# Side-chain swaps in a minibinder against a Lactococcus prophage protein

The target is a prophage protein from Lactococcus, or possibly one domain of it.

Target sequence: MDYTEFRKYVEENTRAQGKFLEKATVYLLDKNASRKLAAKWPDSRIEKEANKMWDMNISGAFTNVAEGIKNAENKPRFHNHEEQVSYWINFMNEYEFLENFTDGIDDMEFE

The site takes in one helix, the loop after it and the beginning of the next helix. An 89-residue minibinder lays two helices of its own against this surface.

Starting binder: LLRQIFRIYQEAAREADAEIQEIEESEDAEEVDIVEEAFQALEKMILNRMRKASGGSEEERQRFLREIRAQFRRFRERVERAKRAAAAN

A model of the two together, with the target as the first chain:
């Protein structure tokens, strides 16, 4: 899987993106509430920043899964892209990645 | 989520009241206009987020929306008092 395929797979098969954006938005709104009125961010900027936080989070998840696959023992030789994608999906299923990633959002703390 | 956003708004409203009180004491008309515009933008943002937020009942959402709108009316009244105080210098 490349990054674009991985990201689309996670976004389409879980509630992770929506769940993350809700949590990130609350965090950003809370920080914005402490700003002086004249210095407060508009809604569009809050939304933009929340999406940037998701971009970073899903990119990190991709790197972690890619590294896990790279280090896997007895990795077969792929004859085409379809075989590689199937391997990624089976790897993620074996480690319950989608469930653990989505559930892990509940425990996230933002800086 | 709905209740968290409402609590954030209440905190922001308390800080806005404090900012207006300082401006009423200084009678700075330009600062009053700046604070008014900033508060209107904040109310619009919070109302939009309250309408979109998951969690809670629709009855609870409408109650929070009514309370936010009432708070904005009280804020406008306070801003008008500050404008009159600034003009009477």
């Amino acid at each position: 899987m490349d990054y674009t395929e991985f990201r689309k797979y996670v976004e389409e098969n879980t509630r992770a993106q929506g769940k993350f954006l809700e949590k990130a938005t609350v965090y950003l709104l809370d920080k914005n509430a402490s700003r002086k009125l004249a210095a407060k961010w508009p809604d569009s900027r809050i939304e933009k920043e929340a999406n940037k936080m998701w971009d970073m989070n899903i990119s990190g998840a991709f790197t972690n899964v890619a590294e896990g696959i790279k280090n896997a023992e007895n990795k077969p030789r792929f004859h085409n892209h379809e075989e590689q994608v199937s391997y990624w999906i089976n790897f993620m299923n074996e480690y319950e990645f989608l469930e653990n990633f989505t559930d892990g959002i509940d425990d996230m703390e933002f800086e | 989520l709905l209740r968290q956003i409402f609590r954030i708004y209440q905190e922001a409203a308390r800080e806005a009241d404090a900012e207006i009180q300082e401006i009423e004491e200084s009678e700075d008309a330009e600062e009053v206009d700046i604070v008014e515009e900033a508060f209107q933008a904040l109310e619009k943002m919070i109302l939009n987020r309250m309408r979109k937020a998951s969690g809670g009942s629709e009855e609870e959402r409408q109650r929070f929306l009514r309370e936010i709108r009432a708070q904005f009316r009280r804020f406008r009244e306070r801003v008008e008092r500050a404008k009159r105080a600034a003009a009477a210098n």

All structures and binding effects here are computed, so they would need confirming at the bench. Each round makes one or two swaps in the incumbent, meaning the best design so far.

## Round 1: E19→K

The predicted effect of E19→K is that binding gets weaker. Binder E19 rests against K36 and L37 in the target's loop and hydrogen-bonds to the L37 backbone. With lysine, no reliable binding pose emerges. Presumably it cannot take over that hydrogen bond, and its positive charge repels target K36. The starting design remains the incumbent.

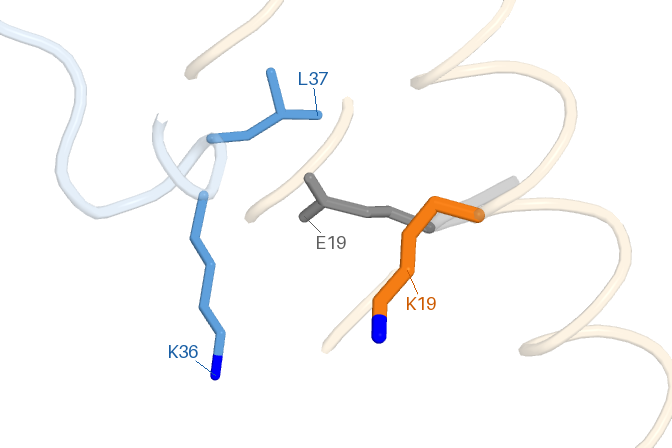
E19→K, with the old side chain in gray, the new one in orange and target K36 and L37 in blue. The close-ups each come from a single predicted structure, whose polar contacts are dashed; the text goes by what most predictions agree on, which may be fewer bonds.

## Round 2: M45→Y

With M45→Y introduced, predicted affinity falls. The methionine, on binder helix 2, touches target L29 and D43, whereas the tyrosine variant cannot be placed with confidence. A large, rigid ring may fit poorly where a flexible chain can adapt. M45 stays.

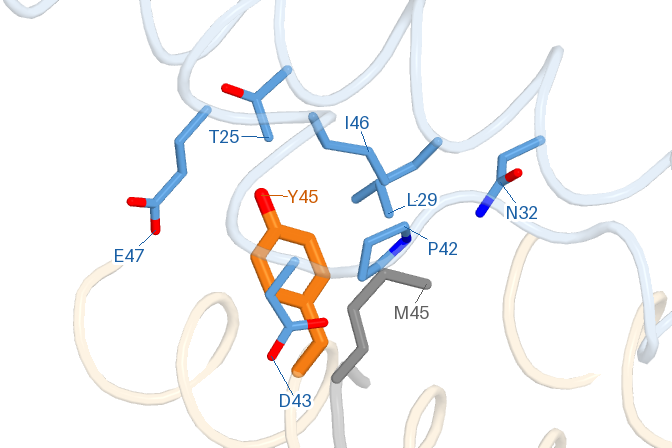
M45→Y among target residues including L29, N32, D43 and I46.

## Round 3: F39→L

Put simply, F39→L is expected to make this binder stick far more tightly. Both side chains reach from helix 2 to target L37, but the variant adds contacts on helix 1: binder E11 meets target A33, and binder E15 meets target R35. The smaller leucine may let the whole binder seat better while keeping a hydrophobic partner for L37. This becomes the incumbent.

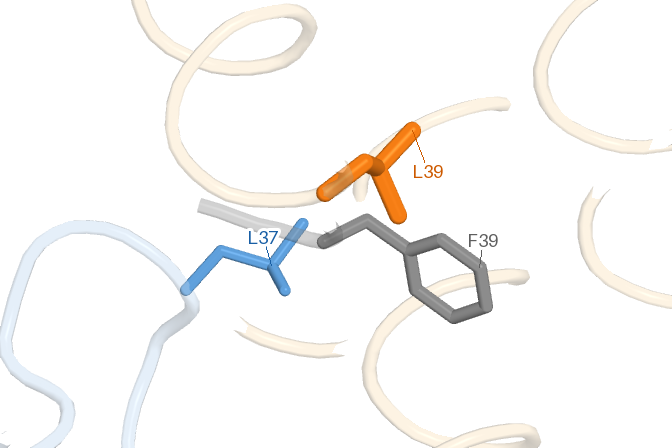
F39→L beside target L37.

## Round 4: A38→V

Relative to the incumbent, A38→V is predicted to hurt binding. Binder position 38 touches target L37 either way, and binder V35 now joins in, so the contacts don't explain the loss. One possibility is that branched valine suits this helical spot less well than alanine. The swap is dropped.

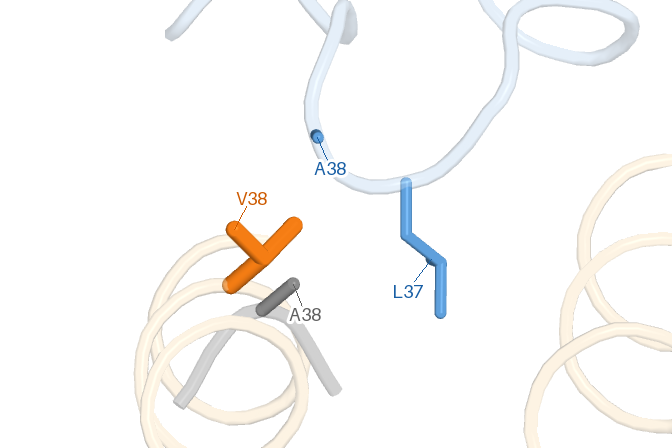
The binder's A38→V next to target L37 and A38.

## Round 5: I8→D

The I8→D variant's computed affinity sinks far below the incumbent's. On helix 1, I8 lies against target L29 and D30, and with aspartate there is no dependable pose. The swap plausibly costs twice, stripping hydrophobic cover from L29 and setting a negative charge beside D30. Isoleucine is retained.

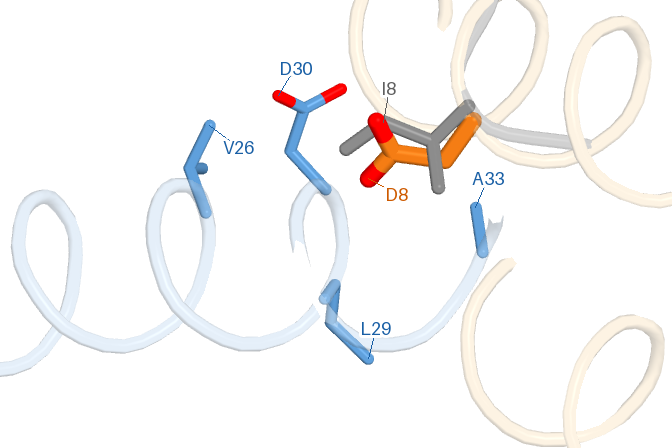
I8→D laid onto the earlier design's pose, with target V26, L29, D30 and A33.

## Round 6: A12→N

The expected effect of A12→N is stronger binding. Asparagine keeps alanine's contact from helix 1 to target A33 and adds a hydrogen bond to target K40. Binder I8 also picks up target V26. An amide oxygen is a good acceptor for lysine, which may account for the gain. N12 is carried forward alongside L39.

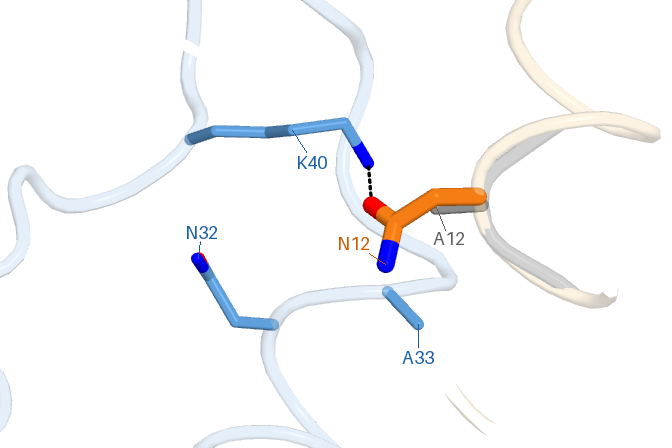
A12→N with target N32, A33 and K40.

## Round 7: E19→D

With E19→D in place, modelled affinity holds about steady. Aspartate preserves glutamate's loop contacts, including the backbone hydrogen bond, and both it and binder E22 form salt bridges with target K36. Binder E15 and L42 gain target S34 and L37 respectively, while binder Q4 and I8 lose target V26. These changes may cancel out, and the incumbent keeps E19.

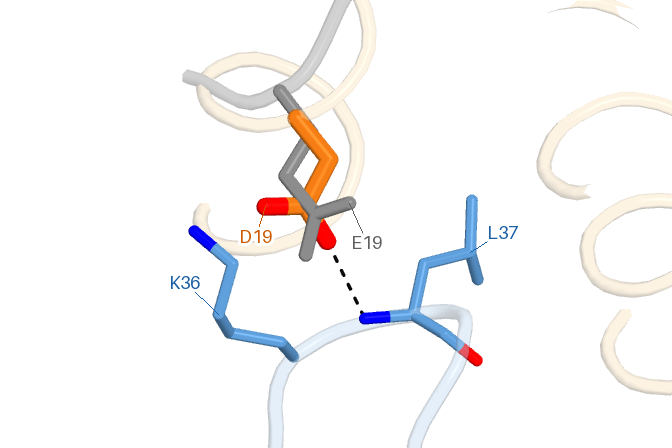
E19→D beside target K36 and L37.

## Round 8: A38→L + L39→Q

Together, A38→L + L39→Q are predicted to make the binder stick far less tightly. Both original residues touch target L37, and the variant has no trustworthy pose. Crowding at 38 or a polar group at 39 could spoil this hydrophobic patch, but their effects can't be separated. Neither is kept.

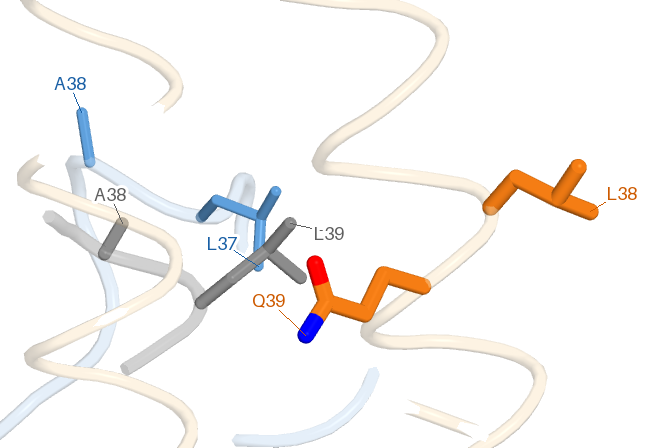
A38→L + L39→Q laid onto the earlier design's pose, with target L37 and A38.

## Round 9: I5→L + E11→K

The pair I5→L + E11→K is expected to benefit binding. Binder I5 only grazes target V26 and L29, and leucine grazes just L29. Further along helix 1, E11 sits near the like-charged target D30. Lysine forms a salt bridge there, keeps the contact with target A33 and hydrogen-bonds to target S34, although binder Q4 loses target V26.

Turning repulsion into attraction is an appealing explanation, but neither swap is tested alone. Both enter the incumbent.

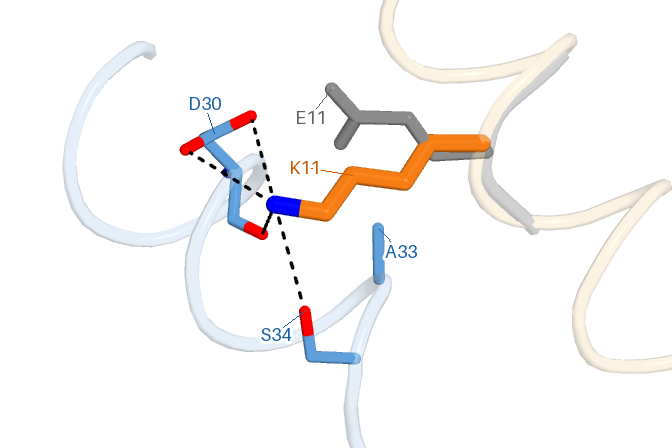
E11→K with target D30, A33 and S34.

## Round 10: E19→F

The E19→F variant's predicted affinity drops below the incumbent's. The ring touches target L37 and A38, giving up target K36 and the backbone hydrogen bond. Binder A16 also loses L37. Binder E15 takes up a hydrogen bond to that backbone and contacts target R35 and L37, apparently without making up for the missing acid at 19. Glutamate stays.

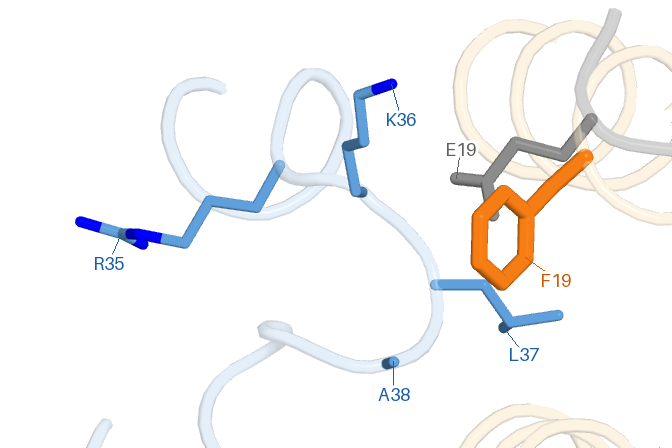
E19→F near target R35, K36, L37 and A38.

## Round 11: M45→H

The expected result of M45→H is binding that is neither much stronger nor much weaker. In the incumbent, methionine contacts target D43, and histidine does the same while adding a hydrogen bond. That bond may only repay the cost of displacing water. Histidine's smaller ring seems easier to accommodate than tyrosine's, but M45 remains.

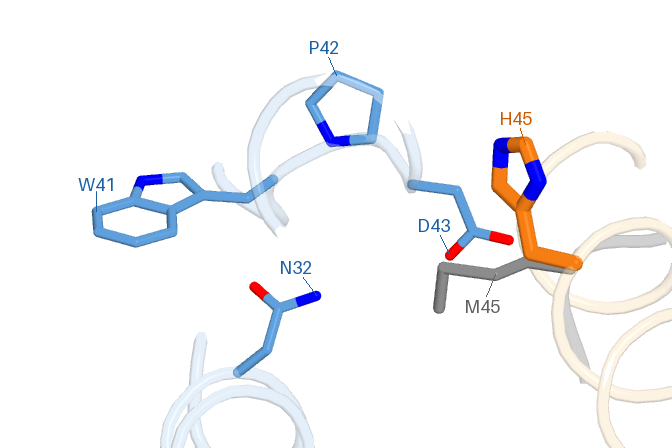
M45→H with target N32, W41, P42 and D43.

## Round 12: E19→I + L42→Y

With E19→I + L42→Y introduced, computed affinity falls sharply. In the incumbent, E19 holds the target loop and L42 leans on target K40. The variant adopts a different pose: I19 just brushes target M56, while Y42 lies against target N57, G60 and F101 and hydrogen-bonds to N64 and the A61 backbone. Either swap could have unsettled the original fit, and both are discarded.

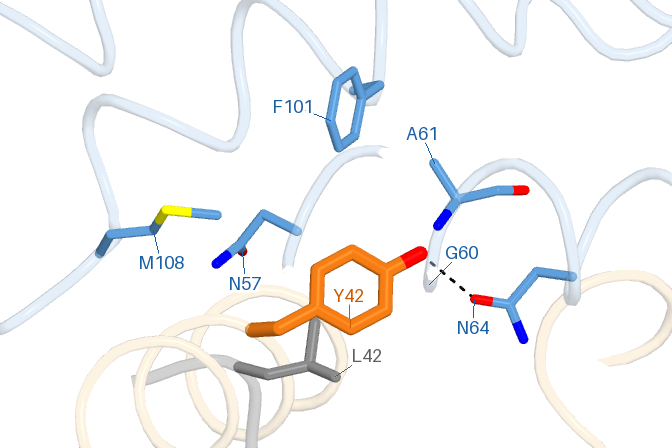
L42→Y, with the old binder laid onto the new pose, near target N57, G60, A61, N64 and F101.

## Round 13: N12→F

In short, N12→F is predicted to loosen the binder's grip. Phenylalanine touches target N32, A33 and K40 but cannot make asparagine's hydrogen bond to K40. As in round 6, a polar partner for that lysine seems to matter, so N12 stays.

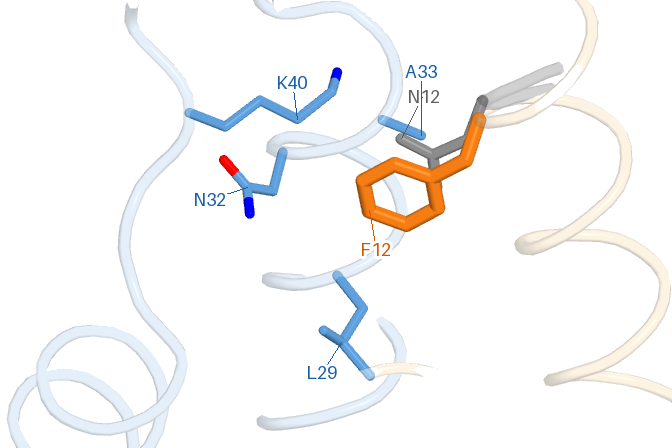
N12→F with target L29, N32, A33 and K40.

## Round 14: N48→K

Relative to the incumbent, N48→K is predicted to be about neutral for binding. N48, on helix 2, has no consistent target partner, and lysine only skims target D43. Opposite charges probably add little with so marginal a contact. The incumbent is unchanged.

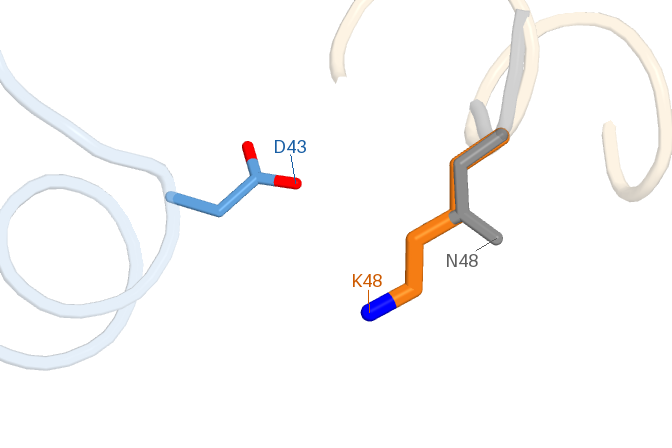
N48→K and target D43.

## Round 15: A18→R

The A18→R variant's modelled affinity stays roughly level with the incumbent's. Although this helix 1 position adjoins binder E19, neither side chain makes lasting contact with the target, which would explain the indifference. Alanine is retained.

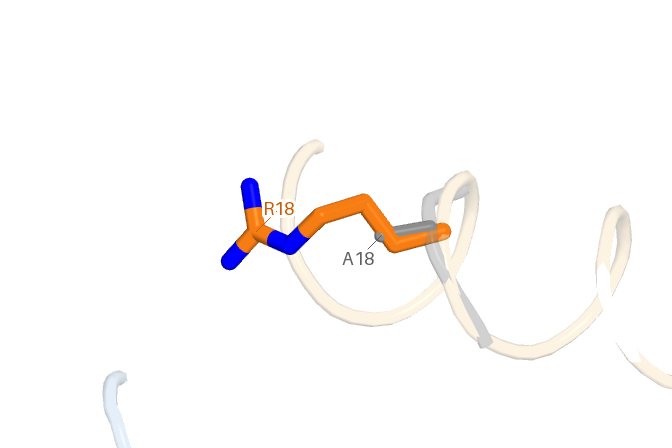
A18→R, with no target residue close enough to draw.

## Round 16: I8→Y + N48→H

The predicted effect of I8→Y + N48→H is that binding gets much weaker. I8 spans target V26, L29 and D30, whereas tyrosine touches L29 and A33. Position 48 goes from no steady contact to brushing target D43. Meanwhile, binder Q4 regains target V26, and binder R49 shifts its packing from target L29 to D43. The bulky ring may disturb the fit around L29, though histidine's share is unknown. Neither swap is kept.

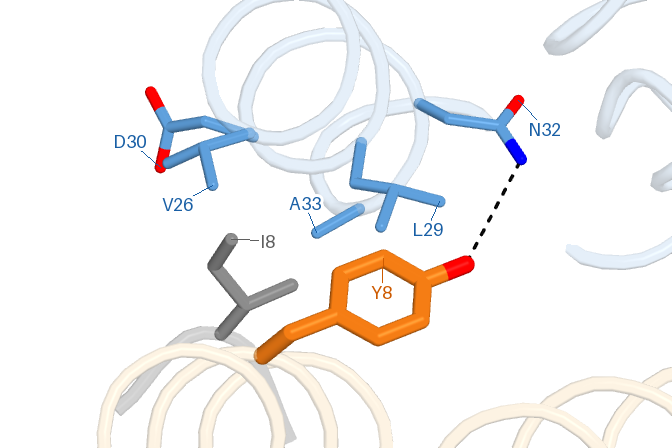
I8→Y among target V26, L29, D30, N32 and A33.

## What this target wants from a binder

The best design overall comes from round 9 and carries I5→L + E11→K + A12→N + F39→L. It is predicted to bind far better than the start, with a confidently modelled interface.

Final binder: LLRQLFRIYQKNAREADAEIQEIEESEDAEEVDIVEEALQALEKMILNRMRKASGGSEEERQRFLREIRAQFRRFRERVERAKRAAAAN

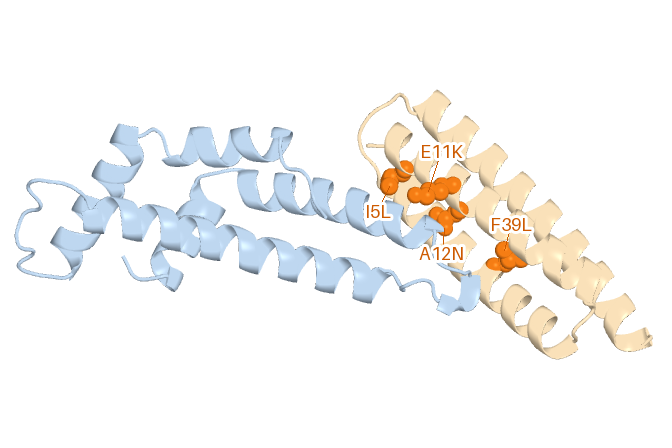
The final complex, with the target in pale blue, the binder in pale orange and side chains that differ from the start as orange spheres.

Along the target helix, the predictions favor an aliphatic side chain at binder position 8, covering target V26 and L29. They also favor lysine at 11 facing target D30 (tested only together with L5) and a hydrogen-bond acceptor such as asparagine at 12 for target K40.

At the loop, the preferred design surrounds target L37 with small or aliphatic binder residues: A16, A38 and L39. Position 19 does best with an acid, either glutamate or aspartate, beside target K36 and the L37 backbone. Binder L42 rests on target K40, while binder M45 and R49 meet target D43, the arginine through a salt bridge. Histidine is tolerated at 45, and the positive charges tried at 18 and 48 make little difference.

The predictions argue against aspartate at binder position 8, lysine at 19, valine at 38, tyrosine at 45 and phenylalanine at 12, 19 or 39. Tyrosine at 8 or 42, isoleucine at 19, leucine at 38 and glutamine at 39 are suspect too, though that evidence comes only from paired swaps.